# Reading the surface of a protein repair enzyme with a minibinder

The surface we looked at was a group of short helices and their neighbouring loops, where nonpolar side chains lay among charged ones. It belonged to protein-L-isoaspartate O-methyltransferase from Sphingomonadales, and our binder was a helical miniprotein of 67 residues.

The target sequence: MSEVNFAEARRAMVTSQLRTSDVNDSAVVAAMLHLAREEFLPQNLRGGAYIDRPLPLGNGRAINPPLATGRILEEAQIVAGEKVLLAGDATGYTAALLDILGANVTVVDGNARPDTVPASVNWVQGKAGEGHAAGAPYDVIVIDGAVDALPDALLAQLAEGGRVVTGLNDRGVVRLVTGRKVADSIGFLRVIDMDMVPAAGFEAKAAEFSF

The starting binder: QRTEDEELAEDSIELARRLARRERANGGSDKAASESFRKFLESVLEFAREYAPDEDDIEAFLAAFNN

Predicted starting complex, target first:
């Protein structure tokens, strides 16, 4: 096995994956240049941290490739101080990126807070699809992965005029979508077709046979 | 391209300041906050040095660094 220079791989990720595929927001680029993605992974998986492909983590969970996370953050257009709910986070990587971008981050995930996640992130152990009502309403809801539908609890916890960015799986086609809450409802705008991993913390719904 | 580098420098400085403020808020020393600031900007500076088209772009980035 060759030694991996993670810093070089991280910089190459920006030029070869992000900027070539419409991740151009300077704050997102700076955050992704700074944060050592490999430190959020199990030791044996670190060699694949910057490969432009989903990375299986075990136990049926996976993390999006850097480009998918970057495009989600590009579309989220985080403004410092916004209240953001991150529904599911398999590693803490996306939570830490949102924190760097200045969001007031609440994460809901079935796993305990990873050591790499800053203390400023409000990590709530729970079911991602149920959100965290005590922190509602949220200005932005982010799902770094694909879901079959936005759970009603998350829509209810989104502020009026607030936005959602997620992957949406429609009969096997995954699309990056964004949506804004108006008058207690949400319509999604399709941004691009983009394969994504199943969103962390939503696996129990998939096992309930959504066919 | 030069405009993108200027935006990167400006956003990087703002993010680095936020991280330093966050370090102090978490009970860190002024020294720890300064180190957090420096490490953030060094990550971005290393990118700029490696992928900048010429020395003028690097100078623009460093000038933003000193403000």

Every structure and every effect on binding here was computed, a judgement drawn from a predicted interface rather than a measurement. A script chose the edits, always to the binder, and each design was compared with the template, the best design up to that point.

## 1. Arg18 to Tyr, Phe47 to Asp

We began with Arg18 to Tyr in the first helix and Phe47 to Asp in the second, substitutions predicted to reduce affinity sharply. Arg18 had rested against the target's Gly102, while Phe47 had lain across its Arg11, Val14, Thr15, Arg19 and Leu33. The variant could not be placed reliably on the target. Aspartate is small and costly to bury, so it probably suited that broad patch poorly, though the edit at 18 may also have mattered.

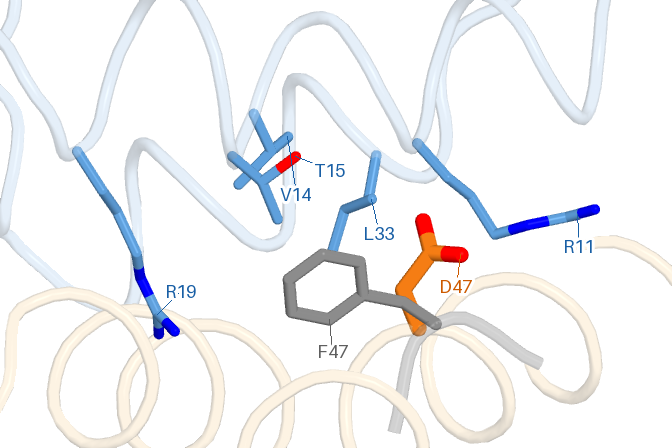
Phe47 to Asp, laid onto the earlier pose near the target's Arg11, Val14, Thr15, Arg19 and Leu33, with the old side chain gray, the new one orange and target residues blue. Each close-up shows one of several predicted models, with close polar atoms joined by dashes; some don't hold up in repeat predictions, and the text doesn't count them.

## 2. Glu4 to Arg, Glu46 to Asp, Phe47 to Leu

With Glu4 to Arg, Glu46 to Asp and Phe47 to Leu, the modelled bond with the target was far weaker than in the template. No dependable pose emerged. Glu4, early in the first helix, had only grazed the target's Arg19 and Ser26, whereas Glu46 had formed a salt bridge with its Arg11. Aspartate keeps the charge but shortens the reach, and leucine stays nonpolar but lacks a flat ring. Either could have hurt, as could a new positive charge near the target's Arg19.

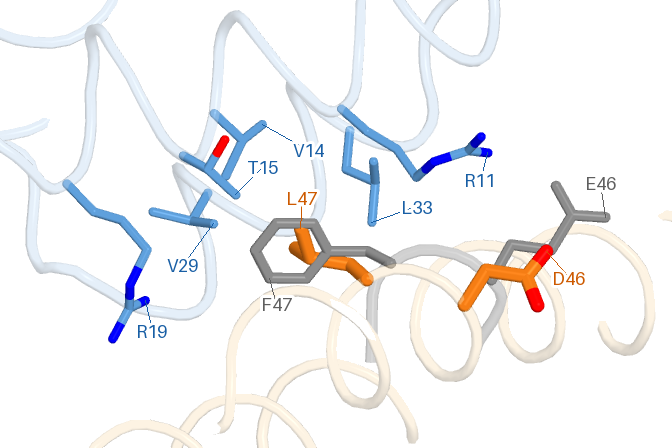
Phe47 to Leu and Glu46 to Asp, with the target's Arg11, Val14, Thr15, Arg19, Val29 and Leu33.

## 3. Ser12 to Tyr, Arg22 to Asn

Ser12 to Tyr with Arg22 to Asn, both in the first helix, was a large predicted loss for binding. Ser12 had just brushed the target's Ala30, and Arg22 had made a salt bridge to its Asp99 and a hydrogen bond to its Ser120. The variant's position was uncertain, so we could only infer the cause: asparagine cannot replace a long, charged side chain, and tyrosine may have been too bulky.

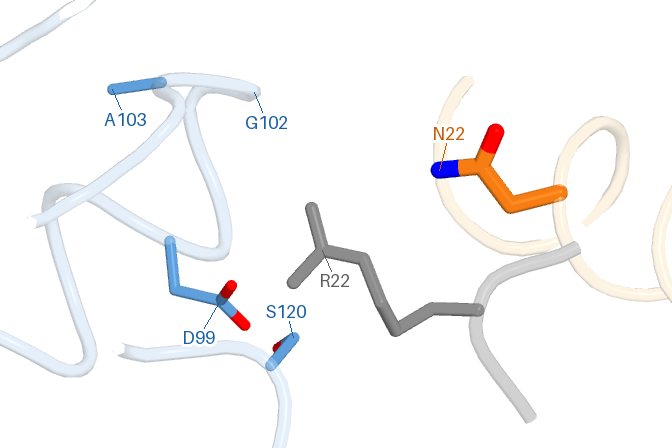
Arg22 to Asn, laid onto the earlier pose beside the target's Asp99, Gly102, Ala103 and Ser120.

## 4. Ser43 to Leu, Tyr51 to Glu

In the variant carrying Ser43 to Leu and Tyr51 to Glu, predicted recognition of the target was much poorer. These second-helix residues had packed against the target, Ser43 on His34 and Tyr51 on Arg11 and Thr15, and now no convincing complex formed. Leucine might have crowded the histidine, or glutamate, despite a charge that suits arginine, might have failed to replace the ring's packing.

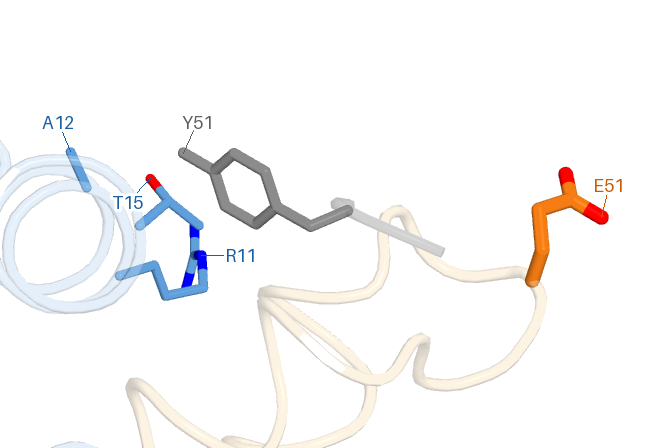
Tyr51 to Glu, laid onto the earlier pose near the target's Arg11, Ala12 and Thr15.

## 5. Glu4 to Lys, Leu15 to Phe

Next to the template, the variant with Glu4 to Lys and Leu15 to Phe was expected to bind far worse. Leu15, midway along the first helix, had sat against the target's Ala27 and Ile100, and a rigid ring may not have fitted there. But the pose was unreliable, and we had again put a positive charge near the target's Arg19, so both edits remained suspects.

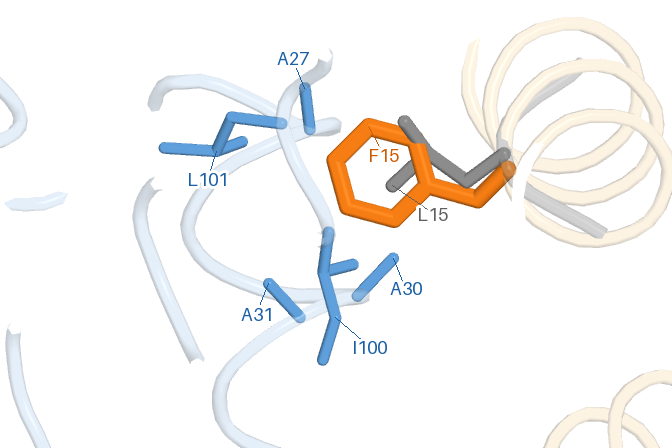
Leu15 to Phe, laid onto the earlier pose among the target's Ala27, Ala30, Ala31, Ile100 and Leu101.

## 6. Asp30 to Thr, Arg49 to Tyr

The substitutions Asp30 to Thr, in the loop after the first helix, and Arg49 to Tyr, in the second helix, greatly enhanced predicted affinity. Neither old residue had held a steady contact, nor did Tyr49, but Thr30 hydrogen-bonded to the backbone of the target's Asp115. Removing a negative charge may have let the loop approach that acidic residue, although the pair was never separated.

The first helix shifted too. The binder's Leu8 traded the target's Ser26 for Leu33, Ser12 gained a hydrogen bond to the target's His34, and Leu15 reached its Ala30. The binder's Asp11 lost a hydrogen bond to the Ala27 backbone but escaped the like charge of the target's Asp25. This became the template.

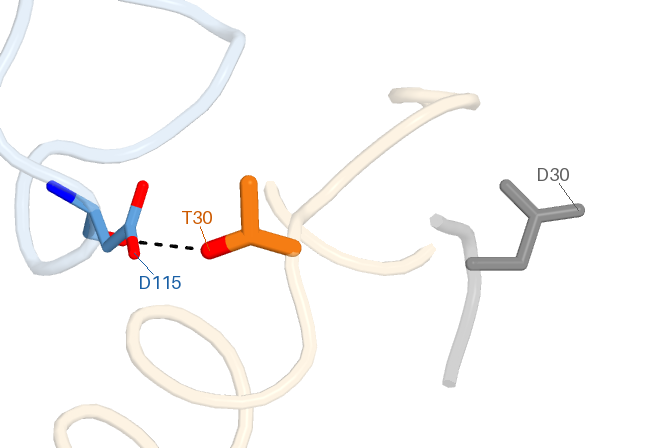
Asp30 to Thr beside the target's Asp115, with the old binder laid onto the new pose.

## 7. Arg18 to Thr, Arg22 to Lys, Asn26 to Ala

With Arg18 to Thr, Arg22 to Lys and Asn26 to Ala, all in the first helix, the computed bond with the target was much weaker. In the template, Arg18 had hydrogen-bonded to the backbone of the target's Leu101, Arg22 had held both the side chain and backbone of its Asp99, and Asn26 had skimmed its Ser120. The variant found no settled pose. Threonine is short, and lysine lacks arginine's spread of hydrogen-bond donors, so charge alone was perhaps insufficient.

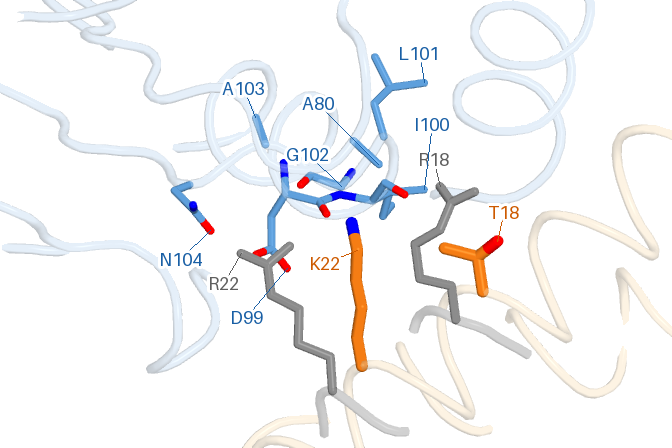
Arg22 to Lys and Arg18 to Thr, laid onto the earlier pose by the target's Ala80 and Asp99 through Asn104.

## 8. Ser29 to Gln, Ser36 to Val

Ser29 to Gln in the loop, with Ser36 to Val in the second helix, was a predicted gain for binding. Both serines had hardly reached the target. Gln29 now packed against the target's Pro118 and Ala119 and hydrogen-bonded to the Ala119 backbone, while Val36 settled against its Glu39, Phe40 and Thr116. Each larger side chain seemed to fill available space, and we carried both forward.

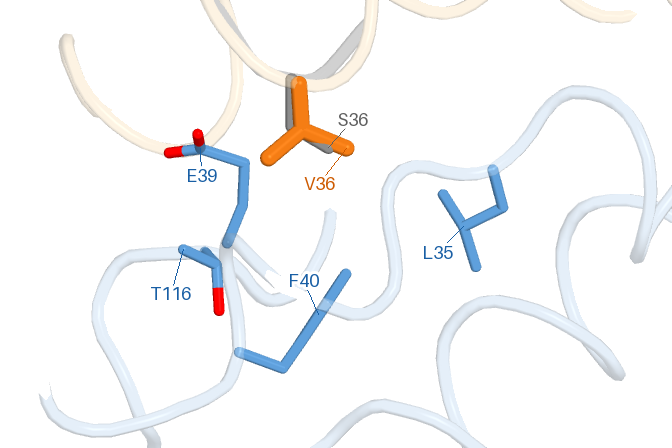
Ser36 to Val, with the target's Leu35, Glu39, Phe40 and Thr116.

## 9. Glu4 to Asp, Gly27 to Met

After Glu4 to Asp and Gly27 to Met, modelled recognition of the target was about equal to the template's. Asp4 grazed the target's Arg19 just as glutamate had. In the loop, Gly27 had brushed the target's Ala119, and methionine found no lasting partner. Both positions looked peripheral, and the template stayed.

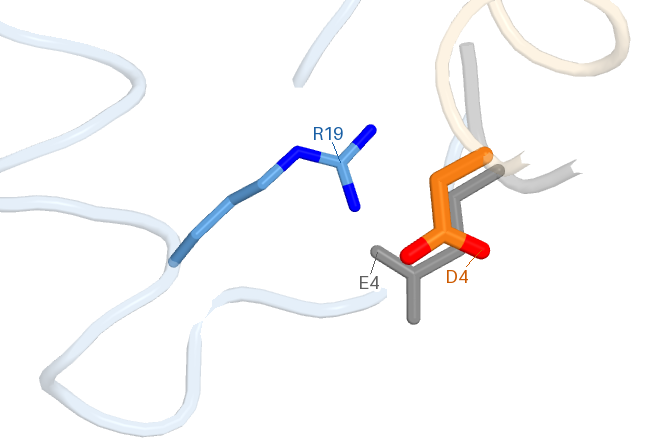
Glu4 to Asp near the target's Arg19.

## 10. Asp11 to Thr, Leu19 to Ala, Asn26 to Ala

Next to the template, the variant with Asp11 to Thr, Leu19 to Ala and Asn26 to Ala, all in the first helix, was predicted to bind better. Thr11 kept aspartate's hydrogen bond to the target's Ser26 and added packing on Ser26 and Ala27, as suits a residue with both a hydroxyl and a methyl group. Ala26 nestled against the target's Ala119 and Ser120, and Leu15 regained its Ala27.

There were costs: Ala19 gave up leucine's contact with the target's Ile100, and Arg18 and Arg22 each lost a hydrogen bond to the target backbone. Closer packing apparently outweighed them, and all three edits entered the template. Since Ala26 was tolerated here, the arginine edits became the likelier cause of the loss in design 7.

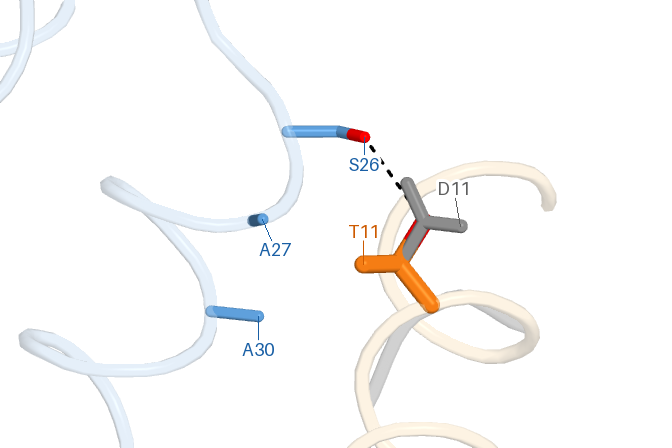
Asp11 to Thr, with the target's Ser26, Ala27 and Ala30.

## 11. Glu4 to Gln, Ala33 to Val, Ser43 to Met

The substitutions Glu4 to Gln, Ala33 to Val and Ser43 to Met reduced predicted affinity. Ala33, early in the second helix, had made a backbone-to-backbone hydrogen bond with the target's Asp115 and packed on its Thr116. Valine kept neither, perhaps because its branching prevented close approach. Met43 packed on the target's Arg10 and His34 but lost serine's hydrogen bond to that histidine.

Gln4 now packed on the target's Arg19 and the binder's Glu23 reached its Pro118 and Ala119, while Ser12, Arg18 and Gln29 lost packing. The new contacts apparently did not compensate, and we kept the template.

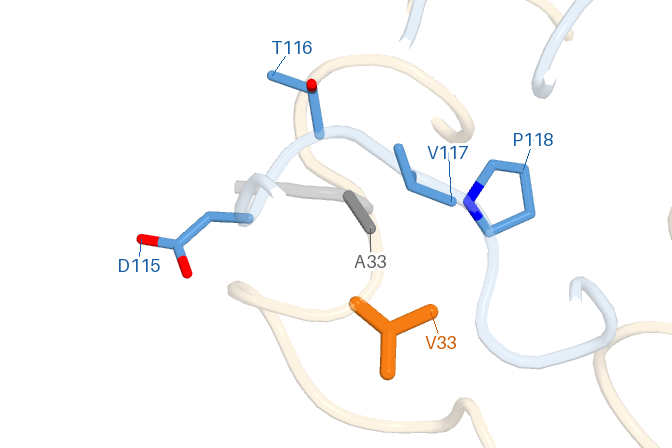
Ala33 to Val, with the target's Asp115, Thr116, Val117 and Pro118.

## 12. Phe47 to Tyr, Asn67 to Asp

With Phe47 to Tyr and Asn67 to Asp, the modelled bond was about as strong as in the template. Tyrosine retained the ring's packing on the target's Leu33 and His34, though not on Arg11. Residue 67, at the binder's tail, made no steady contact in either form. Neither edit was kept.

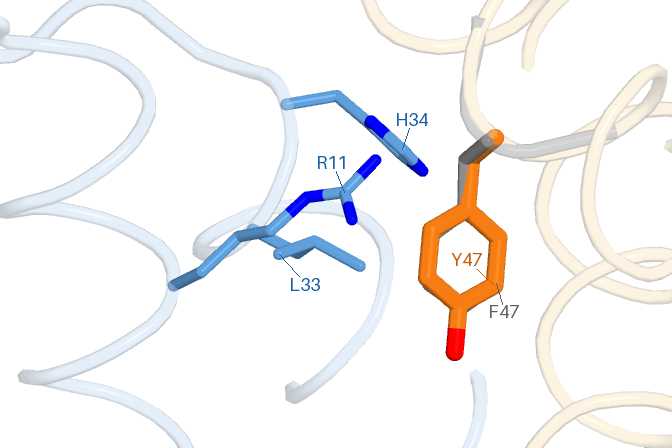
Phe47 to Tyr, with the target's Arg11, Leu33 and His34.

## 13. Leu8 to Gln, Arg22 to His

Leu8 to Gln with Arg22 to His was a large predicted loss for binding. Leu8, in the first helix, had covered the target's Val29, Ala30 and Leu33. Arg22 had paired with its Asp99, packed on Gly102 and hydrogen-bonded to the Ala103 backbone. No trustworthy pose remained. A polar amide on a greasy patch could explain that, as could a shorter, mostly neutral histidine facing the aspartate.

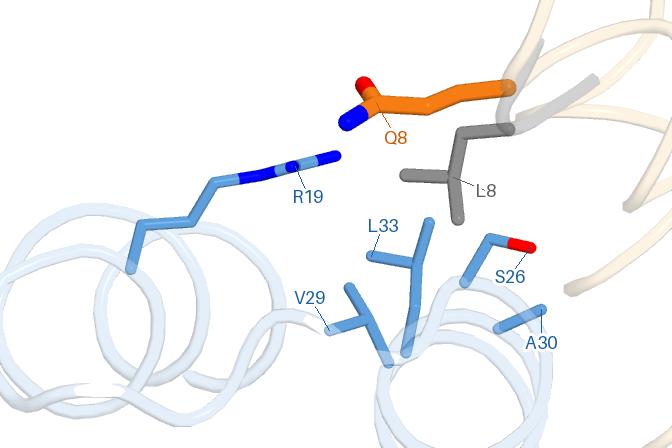
Leu8 to Gln, laid onto the earlier pose near the target's Arg19, Ser26, Val29, Ala30 and Leu33.

## 14. Glu14 to Arg, Phe47 to Tyr

In the variant with Glu14 to Arg and Phe47 to Tyr, predicted recognition roughly matched the template's. Position 14, in the first helix, held no steady contact with either charge. Tyr47 this time kept the target's Arg11 as well as Leu33 and His34, and Arg18 recovered a hydrogen bond to the target's Ile100 backbone. The template was unchanged.

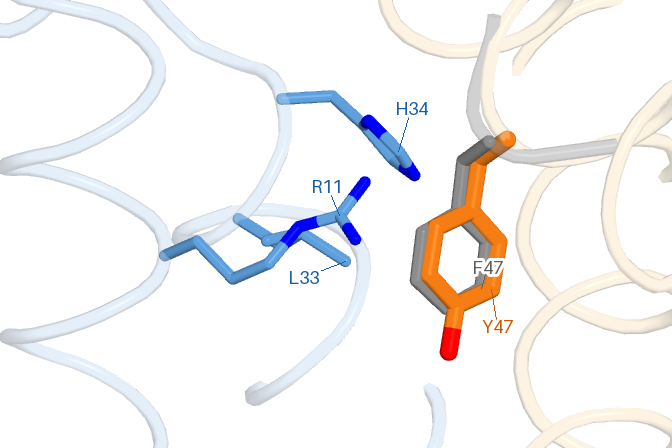
Phe47 to Tyr against the target's Arg11, Leu33 and His34.

## 15. Glu35 to Arg, Phe47 to Tyr

Next to the template, the variant with Glu35 to Arg and Phe47 to Tyr was expected to bind about equally well. Tyr47 again packed like phenylalanine. Glu35, in the second helix, had lacked a steady partner; arginine formed a salt bridge with the target's Glu39 but also came close to its Arg46. Attraction and repulsion may have cancelled, and neither edit was adopted.

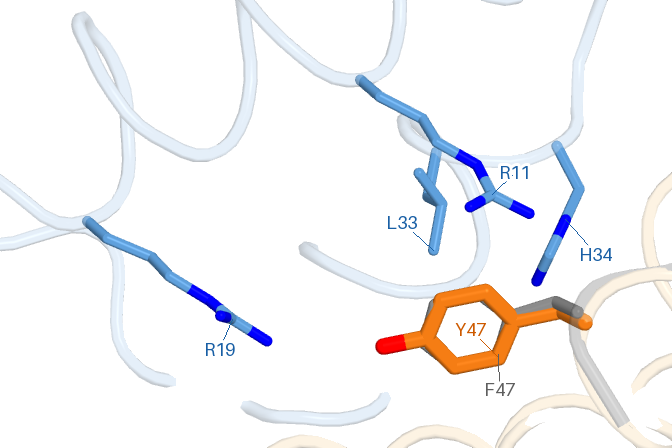
Phe47 to Tyr, with the target's Arg11, Arg19, Leu33 and His34.

## What the predictions favored

The best binder was design 10, with a confidently modelled interface and predicted binding far better than at the start. It carried Asp11 to Thr, Leu19 to Ala, Asn26 to Ala, Ser29 to Gln, Asp30 to Thr, Ser36 to Val and Arg49 to Tyr.

Its sequence: QRTEDEELAETSIELARRAARRERAAGGQTKAASEVFRKFLESVLEFAYEYAPDEDDIEAFLAAFNN

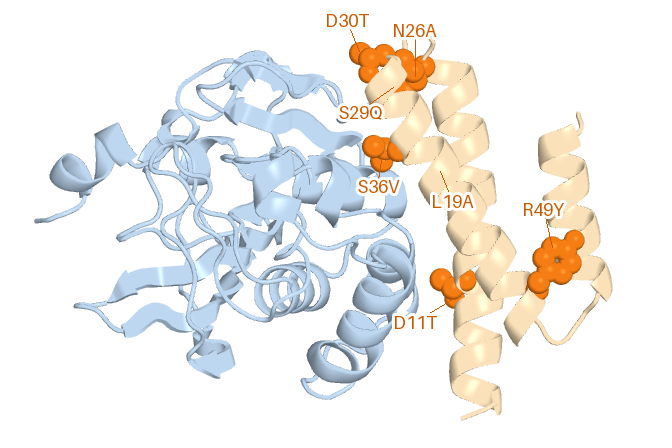
The final complex, with the target pale blue, the binder pale orange and the side chains that differ from the start as orange spheres.

Because edits came in groups, each preference was an inference. The predictions favored a nonpolar core, with the binder's Leu8, Leu15, Phe40 and Val44 covering the target's helix from Ala27 to His34 and the nearby Ile100. They favored an aromatic ring at binder position 47, phenylalanine or tyrosine alike, and small hydroxyl side chains at 12 and 43 to hydrogen-bond with the target's His34.

Around that core, they favored the binder's Arg18 and Arg22 facing the target's Asp99 to Ala103, Thr11 at its Ser26, and salt bridges from the binder's Lys39 and Glu50 to the target's Glu39 and Arg11. Along the target's loop from Asp115 to Ser120, they favored uncharged, close-fitting binder residues: Ala26, Gln29, Thr30, Ala33 and, beside them, Val36.

The changes to avoid were those that accompanied predicted losses: replacing the binder's Arg18 or Arg22, removing the ring at 47, making 8 polar, putting a positive charge at 4, or adding bulk at 12, 15, 33 or 43.